Q: The target is a DUF4258 domain-containing protein from Phycisphaerae: MRGMDAKARRALRTIRGCVRSERYIVLPHFTQQMDRRGLFWPDVLAVLDDPAEVKAQGFDRFSRRKWILTGTAADGLGVEIVCVLDVDERGEVTVFITIY

The starting binder is a nanobody: QVQLQESGGGLVQAGGSLRLSCAKSGRSFFVSSMGWFRQAPGKEREFVAAITWRDGNTNYADSVKGRFTILRDKGMNTAYLQMNSLEPEDTAVYYCAALLFPRGTLVLEEFWGQGTQVTVSS

Co-folded model of the target and the binder:
């Protein structure tokens, strides 16, 4: 991954860790978008494993930092994942908001 | 059950100050973030300010930047909105909102207070 800054690398490590430890939430809209695109969870994992880009994109209405991960699904189509990093009592939680 | 208790509203002259408080009750929930929203008569509810609980990251609506400050007291599970240089356009019902995790779950829930009236007279 070329040119990724330290914040983006840390975010990616956190997101990967959350997925590995099953500390994530998938919002209904995310699932609906996957269904419409014919995408499955392995496609999400493929993007997380080798994203073309990871960047911050502002904040949500509760001041949580939004992240966009861009990559390729298993069939070669471009995919954008939008998520936020949250914290519960036990630590980091990733909330998957939507996928394009 | 959880409750958000707002206080500190009232009537104030333009240029004055008020401080709103929002206290979360109940031991069964962990706070992710808290914020304030407001609704003037005939208008849609709008974002004012929010703060994340662990890291204290803040975000403000452009209309209140420099005049309002959101603060948190983690020990008291209370958020504060310090409102300075109040203008008649700040007149609204102010609602506290929180994102909460029930302890031991990954279910994120949004809770709202009952609202407190802020009226800024000329």
């Amino acid at each position: 991954m070329r040119g990724m800054d330290a914040k983006a690398r840390r975010a990616l490590r956190t997101i990967r860790g959350c997925v590995r430890s099953e500390r994530y939430i998938v919002l209904p809209h995310f699932t609906q978008q996957m269904d419409r695109r014919g995408l499955f969870w392995p496609d999400v994992l493929a993007v997380l494993d080798d994203p073309a880009e990871v960047k911050a994109q502002g904040f949500d209405r509760f001041s949580r930092r939004k992240w966009i991960l861009t990559g390729t699904a298993a069939d070669g189509l471009g995919v954008e994942i939008v998520c936020v990093l949250d914290v519960d009592e036990r630590g980091e939680v990733t909330v998957f908001i939507t996928i394009y | 059950q959880v409750q958000l208790q707002e206080s500190g509203g009232g009537l104030v002259q333009a240029g004055g100050s008020l401080r709103l408080s929002c206290a979360k009750s109940g031991r069964s929930f962990f706070v992710s973030s808290m914020g304030w929203f407001r609704q003037a008569p005939g208008k849609e509810r709008e974002f004012v300010a929010a703060i994340t609980w662990r890291d204290g990251n803040t975000n403000y609506a452009d209309s209140v930047k420099g005049r309002f400050t959101i603060l948190r007291d983690k020990g008291m599970n209370t958020a504060y909105l310090q409102m300075n240089s109040l203008e008649p356009e700040d007149t609204a019902v102010y609602y506290c909102a929180a994102l909460l995790f029930p302890r031991g779950t990954l279910v994120l829930e949004e809770f709202w207070g009952q609202g407190t009236q802020v009226t800024v007279s000329s």

Where do they meet?

A: On target strands and loops that include Arg61, Phe62, Ser63, Arg64 and the acidic Asp86, Asp88 and Glu89. The nanobody uses its three binding loops, CDR1 to CDR3, and some framework, with Ser33, Phe37, Ala50, Ala97, Leu99 and Glu110 gathered around target Phe62. Numbering is sequential along each chain, not by an antibody scheme. All structures here are models, and the effects on binding are computed estimates untested by experiment.

Q: What does R54Y+N57H do?

A: Predicted affinity rises, and this variant becomes the reference, the design that further mutations are made on and compared with. In CDR2, Tyr54 still rests on target Val87 but lacks arginine's salt bridge to Glu92. His57 keeps the backbone hydrogen bond to target Ser63, adds another hydrogen bond there and packs against Phe59. Those gains may outweigh the lost bridge, though neither mutation is tested alone.

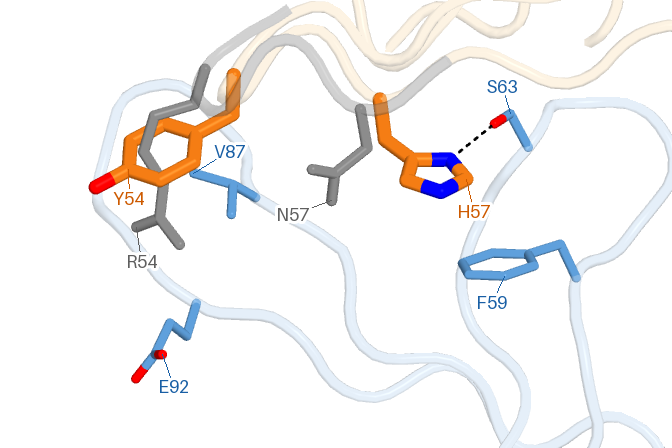
N57H and R54Y, with old side chains gray, new ones orange and target Phe59, Ser63, Val87 and Glu92 blue. Only one of the repeated predictions is pictured each time, with dashes for its possible hydrogen bonds; the text goes by what most predictions agree on, which may be fewer bonds.

Q: And F30S+L106R?

A: Predicted binding is weaker. In CDR1, Phe30 lies against target Asp88 and Glu89, whereas serine only grazes Glu89. In CDR3, Arg106 gives up leucine's packing on target Arg23 and Val93. Binder Arg103 also loses its salt bridge to target Glu89, so a looser hold on that acidic loop is a plausible cause.

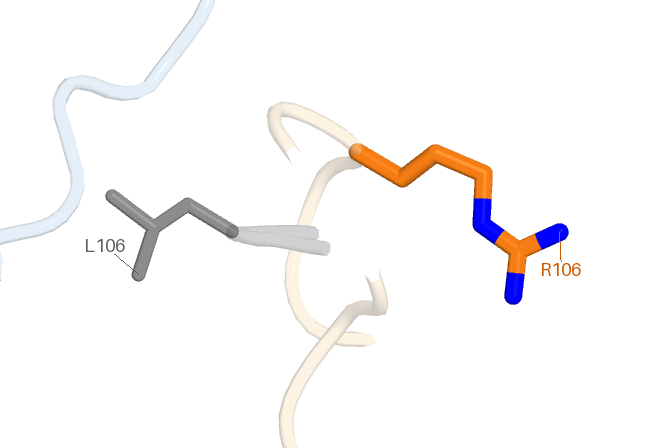
L106R, with the old binder laid onto the new pose and no target residue near enough to draw.

Q: How about S33P+L99V+R103T+G104N?

A: The calculation strongly disfavors it and cannot place it reliably. In the reference, Ser33 hydrogen-bonds to the backbone of target Phe62, Leu99 meets target Phe62 and Arg64, and Arg103 pairs with target Glu89. Proline cannot donate that bond, valine is shorter and threonine is uncharged, so several losses could contribute.

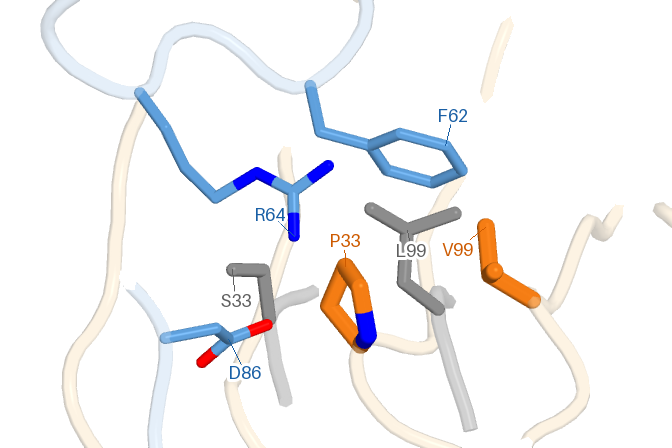
S33P and L99V beside target Phe62, Arg64 and Asp86.

Q: What happens with S33K+N59I?

A: Predicted affinity falls sharply, again without a dependable pose. Lysine may be too long for the space Ser33 occupies beside target Phe62. Isoleucine also puts a branched, nonpolar group where binder Asn59 meets target Ser63, so the blame cannot be assigned.

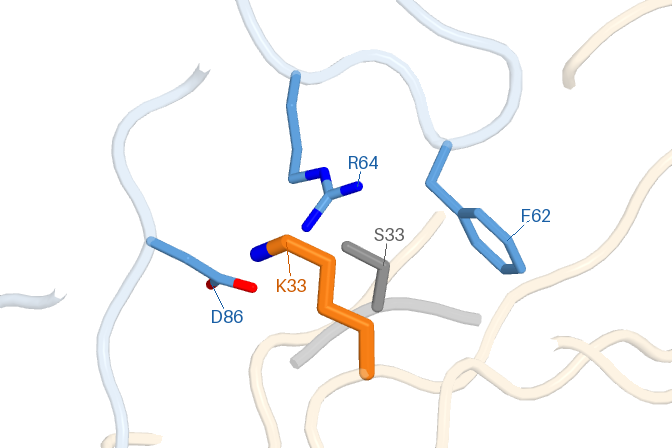
S33K near target Phe62, Arg64 and Asp86.

Q: And F101K+L108D, in CDR3?

A: It scores below the reference. Phe101 covers target Asp86 and Asp88, while lysine retains only Asp88. Asp108, replacing a leucine in marginal contact, forms a salt bridge with target Arg64 but sits near the like-charged Asp86. Binder Ser32 loses its hydrogen bond to that aspartate, and Arg103 its salt bridge. These costs seem to outweigh the new charge pair.

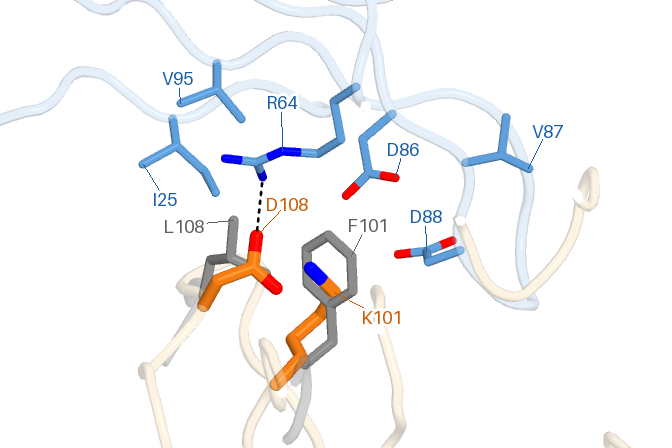
F101K and L108D among target Ile25, Arg64, Asp86 and Asp88.

Q: What about M34F+H57I+T58H+L108F?

A: It is a much poorer predicted binder, with no trustworthy placement. Isoleucine removes the polar ring that His57 presents to target Phe59 and Ser63. The other positions hardly reach the target in the reference, but larger rings there might crowd the interface or, at 34, the nanobody's own core.

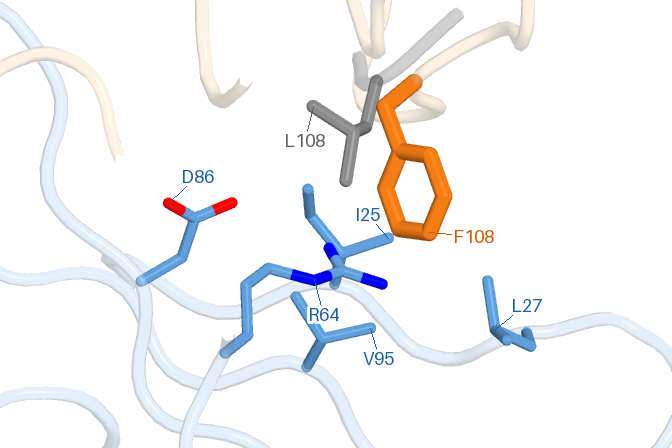
L108F with target Ile25, Leu27, Arg64, Asp86 and Val95.

Q: How does A50D+A98L+L106Q fare?

A: Predicted binding is far weaker, and the pose is too uncertain to read. Binder Ala50 sits against target Phe62, where burying an aspartate's charge would probably be costly. Leu98 adds bulk nearby, and Gln106 replaces the leucine lying on target Arg23 and Val93.

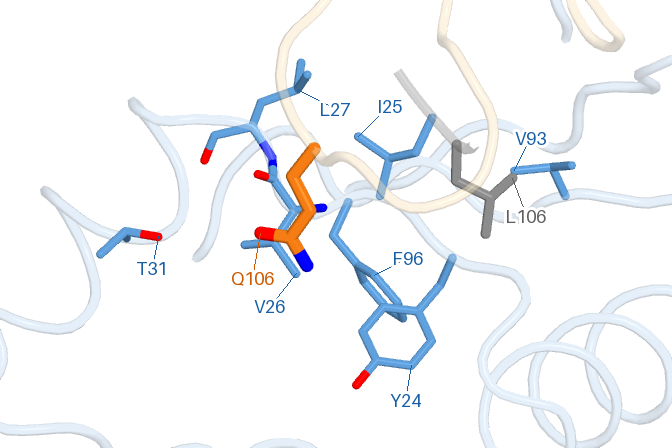
L106Q, with the variant laid onto the earlier design's pose, near target Tyr24, Ile25, Val26 and Val93.

Q: And T52S+W53G+T58I+L106R?

A: This variant is favored by the calculation and becomes the reference. Ser52 keeps threonine's contact with target Ser63 but not Arg64, Gly53 replaces a tryptophan with no consistent contact, and position 58 stays peripheral. Binder Tyr54 moves from target Val87 onto Leu85 and Asp86, so smaller neighbors may let CDR2 settle differently. Arg106 again loses leucine's packing; since it appears in both a favored and a disfavored variant, its own effect is unclear.

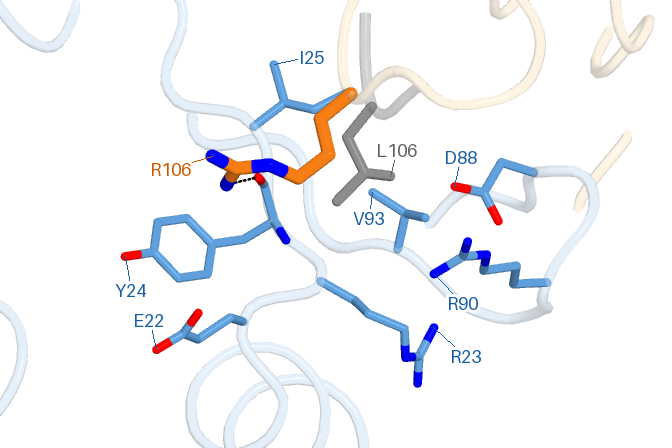
L106R amid target Glu22, Arg23, Tyr24, Ile25 and Val93.

Q: What does S32G+A97I+L99F do?

A: Predicted affinity falls. Phe99 keeps leucine's contacts and also reaches target Leu27 and Val95, while Ile97 stays on target Phe62. However, Gly32 loses serine's hydrogen bond to target Asp86, and binder Phe37 comes away from target Phe62. The extra bulk may disturb the fit around that ring.

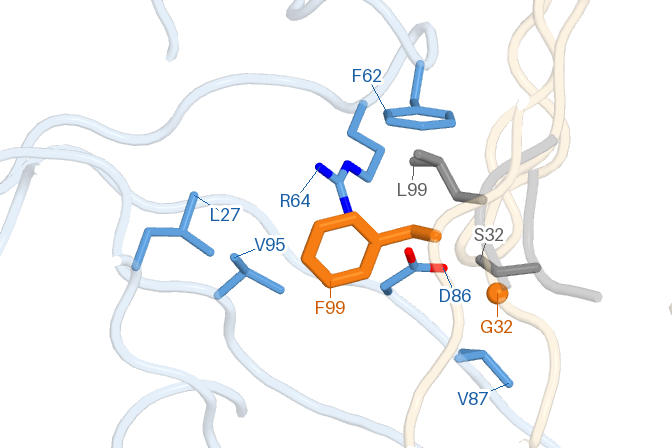
L99F and S32G with target Leu27, Phe62, Arg64, Asp86 and Val95.

Q: What about A50N+N59G+R106A+L108D?

A: It scores far below the reference. Asn50 adds a hydrogen bond to the backbone of target Phe62, and Asp108 pairs with target Arg64. But Gly59 loses asparagine's packing on target Phe59 and Ser63, and binder Ser33, Phe37 and Ser52 shed contacts along the same stretch. Position 106 remains marginal. The polar gains apparently cannot replace that close fit.

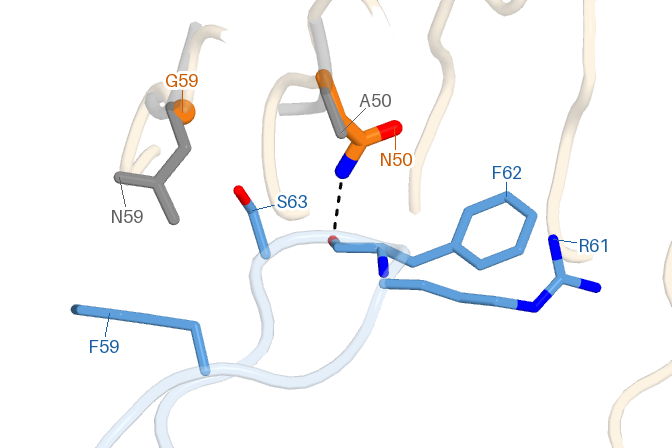
A50N and N59G beside target Phe59, Arg61, Phe62 and Ser63.

Q: And Y54W+F101V+R103K+L108E?

A: Predicted affinity is about unchanged, so the reference stays. Trp54 reaches target Thr14 but lacks tyrosine's hydrogen bond to Glu92. Val101 lets go of target Ile25 and Asp86, and Lys103 touches target Glu89 without a salt bridge. Glu108 lies on target Ile25 and Leu27 and pairs with Arg64, though close to Asp86. Gains and losses appear to cancel.

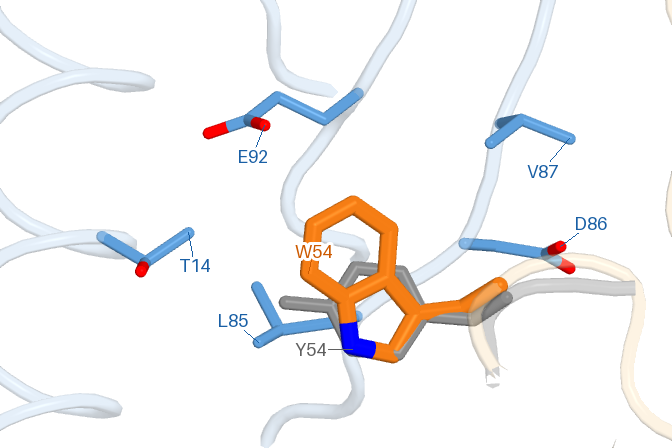
Y54W with target Thr14, Leu85, Asp86, Val87 and Glu92.

Q: How does A50G+L108P compare?

A: It is a poorer predicted binder. Gly50 gains a backbone hydrogen bond to target Ser63 but has no methyl group to rest on Phe62. Binder Phe37 also leaves that ring, and Ser52 and His57 lose contacts with target Ser63. Pro108 only brushes target Ile25 and may constrain CDR3, so either mutation could be responsible.

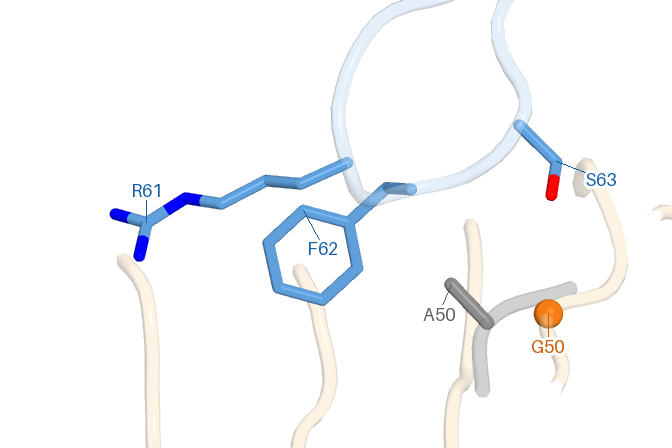
A50G beside target Arg61, Phe62 and Ser63.

Q: What happens with A50Q+Y54V+R106M?

A: Predicted affinity falls steeply, and no reliable complex emerges. Glutamine may overfill alanine's place beside target Phe62. Valine probably cannot match Tyr54's reach across target Leu85, Asp86 and Glu92, and has no hydroxyl for the hydrogen bond to Glu92. Binder Arg106 has little contact to lose.

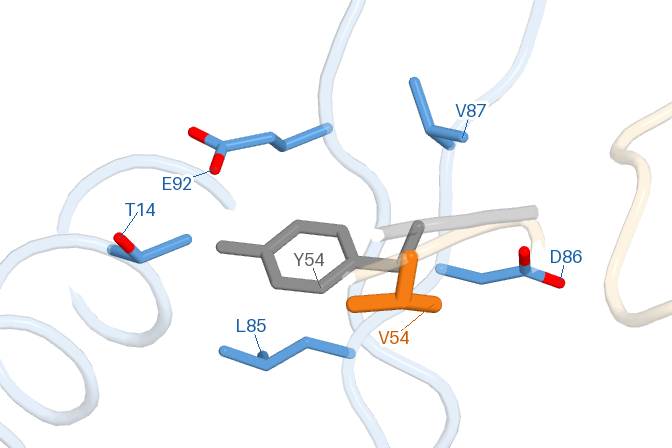
Y54V near target Thr14, Leu85, Asp86, Val87 and Glu92.

Q: And F30S+G53D+N59F+E110V?

A: It is heavily disfavored by the calculation, which leaves its position unresolved. Valine cannot make Glu110's salt bridge to target Arg61, and phenylalanine cannot make Asn59's side-chain hydrogen bond to target Ser63. The binder also gives up the Phe30 ring and gains a negative charge near an acidic stretch of the target. Any of these might matter.

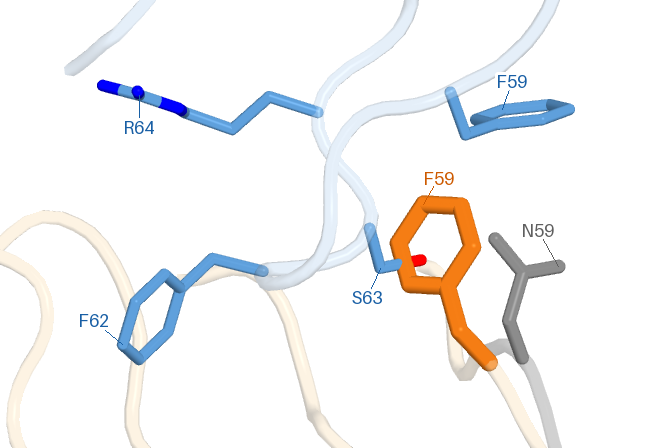
N59F, with the variant laid onto the earlier design's pose, beside target Phe59, Phe62, Ser63 and Arg64.

Q: What about F30N+G104H+R106D?

A: Predicted binding is weaker. None of the new residues holds a stable contact, so Phe30's packing on target Val87 to Glu89 and Gly104's backbone hydrogen bond to target Glu89 disappear. Binder Phe101 picks up target Val93, seemingly too little to compensate.

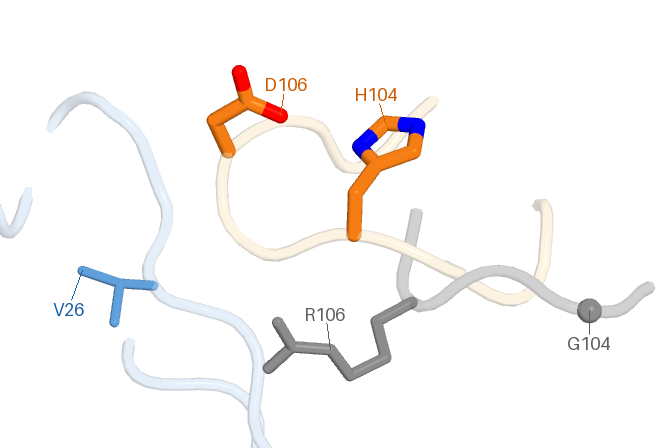
R106D and G104H, with the old binder laid onto the new pose and target Val26 drawn.

Q: How does F30S+H57D do?

A: It scores below the reference. Ser30 still meets target Asp88 and Glu89 and bonds to the latter's backbone. Asp57 stays on target Phe59 and trades the backbone bond to Ser63 for a salt bridge with Arg65. Meanwhile binder Arg103 and Gly104 lose their hold on target Glu89, which may be the greater cost.

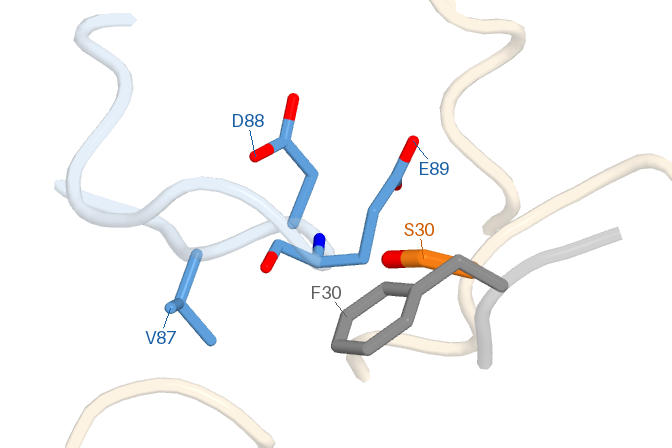
F30S with target Val87, Asp88 and Glu89.

Q: And V31S+L99E+V107T?

A: Predicted binding is stronger, making this the reference. Glu99 preserves leucine's packing on target Phe62 and turns the Arg64 contact into a salt bridge, despite the like charge of nearby Asp86. Neither valine has a steady contact, but Ser31 hydrogen-bonds to target Asp86 and Thr107 skims target Ile25. CDR1 rearranges too: Phe30 loses its packing, Phe29 meets target Arg90, and Ser32 and Ser33 bond to target Val87 and Asp86, respectively. This polar network may explain the gain, though no single mutation can be credited.

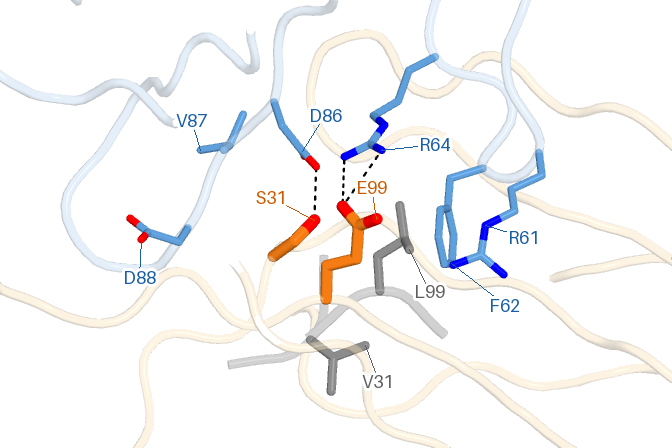
L99E and V31S among target Phe62, Arg64, Asp86 and Val87.

Q: What does I58L+R103K do?

A: It scores about level with the reference and is not kept. Either residue at 58 only grazes target Ser63. Arg103 now has no salt bridge and sits near the like-charged target Arg90, which lysine scarcely touches. Binder Asn59 loses its packing on target Ser63, but these conservative swaps otherwise seem to change little.

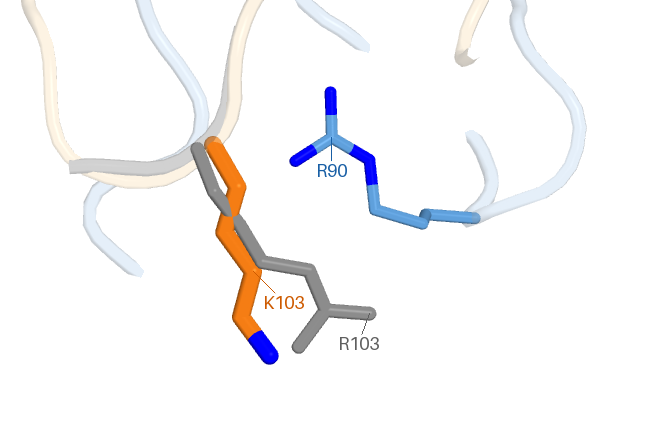
R103K beside target Arg90.

Q: Which design is best overall?

A: The one combining R54Y+N57H, T52S+W53G+T58I+L106R and V31S+L99E+V107T. It is a far better predicted binder than the start, with a confidently modeled interface. Its sequence is: QVQLQESGGGLVQAGGSLRLSCAKSGRSFFSSSMGWFRQAPGKEREFVAAISGYDGHINYADSVKGRFTILRDKGMNTAYLQMNSLEPEDTAVYYCAAELFPRGTRTLEEFWGQGTQVTVSS

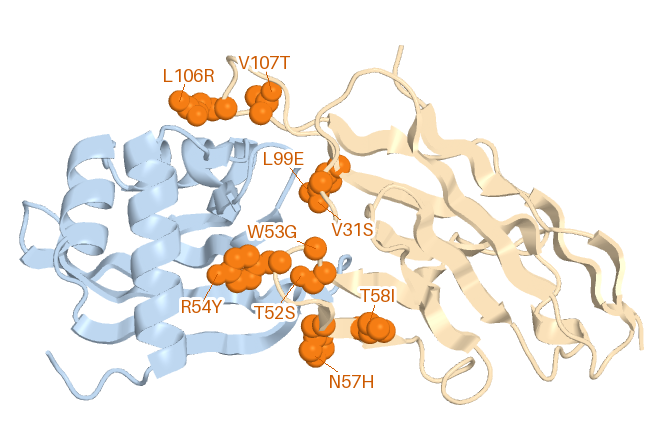
The whole final complex, with the target pale blue, the binder pale orange and side chains that differ from the start as orange spheres.

Q: So what does this target want from a binder?

A: The predictions favor a close fit around target Phe62, supplied by the binder's small Ala50 and Ala97 and by Glu99, with Glu99 and Glu110 pairing with target Arg64 and Arg61. They favor small hydrogen-bonding serines at binder positions 31 to 33 facing target Asp86 and Val87, and polar His57 and Asn59 at target Ser63. Binder aromatics cover the flanks: Tyr54 on target Thr14, Leu85 to Val87 and Glu92, and Phe101 on target Ile25, Asp86, Asp88, Val93 and Val95. In the final model, binder Arg106 also pairs with target Glu22, and Leu108 rests on target Ile25 and Leu27.

The calculation disfavors the variants that replace Ala50, put proline or lysine at 33, remove the polar side chain at 59 or place aspartate at 108. Those replacing Phe30 also fall, although its packing is absent from the final model. A new salt bridge does not ensure a predicted gain when packing or hydrogen bonds are lost elsewhere. Because every variant combines mutations, these preferences for individual positions remain inferences.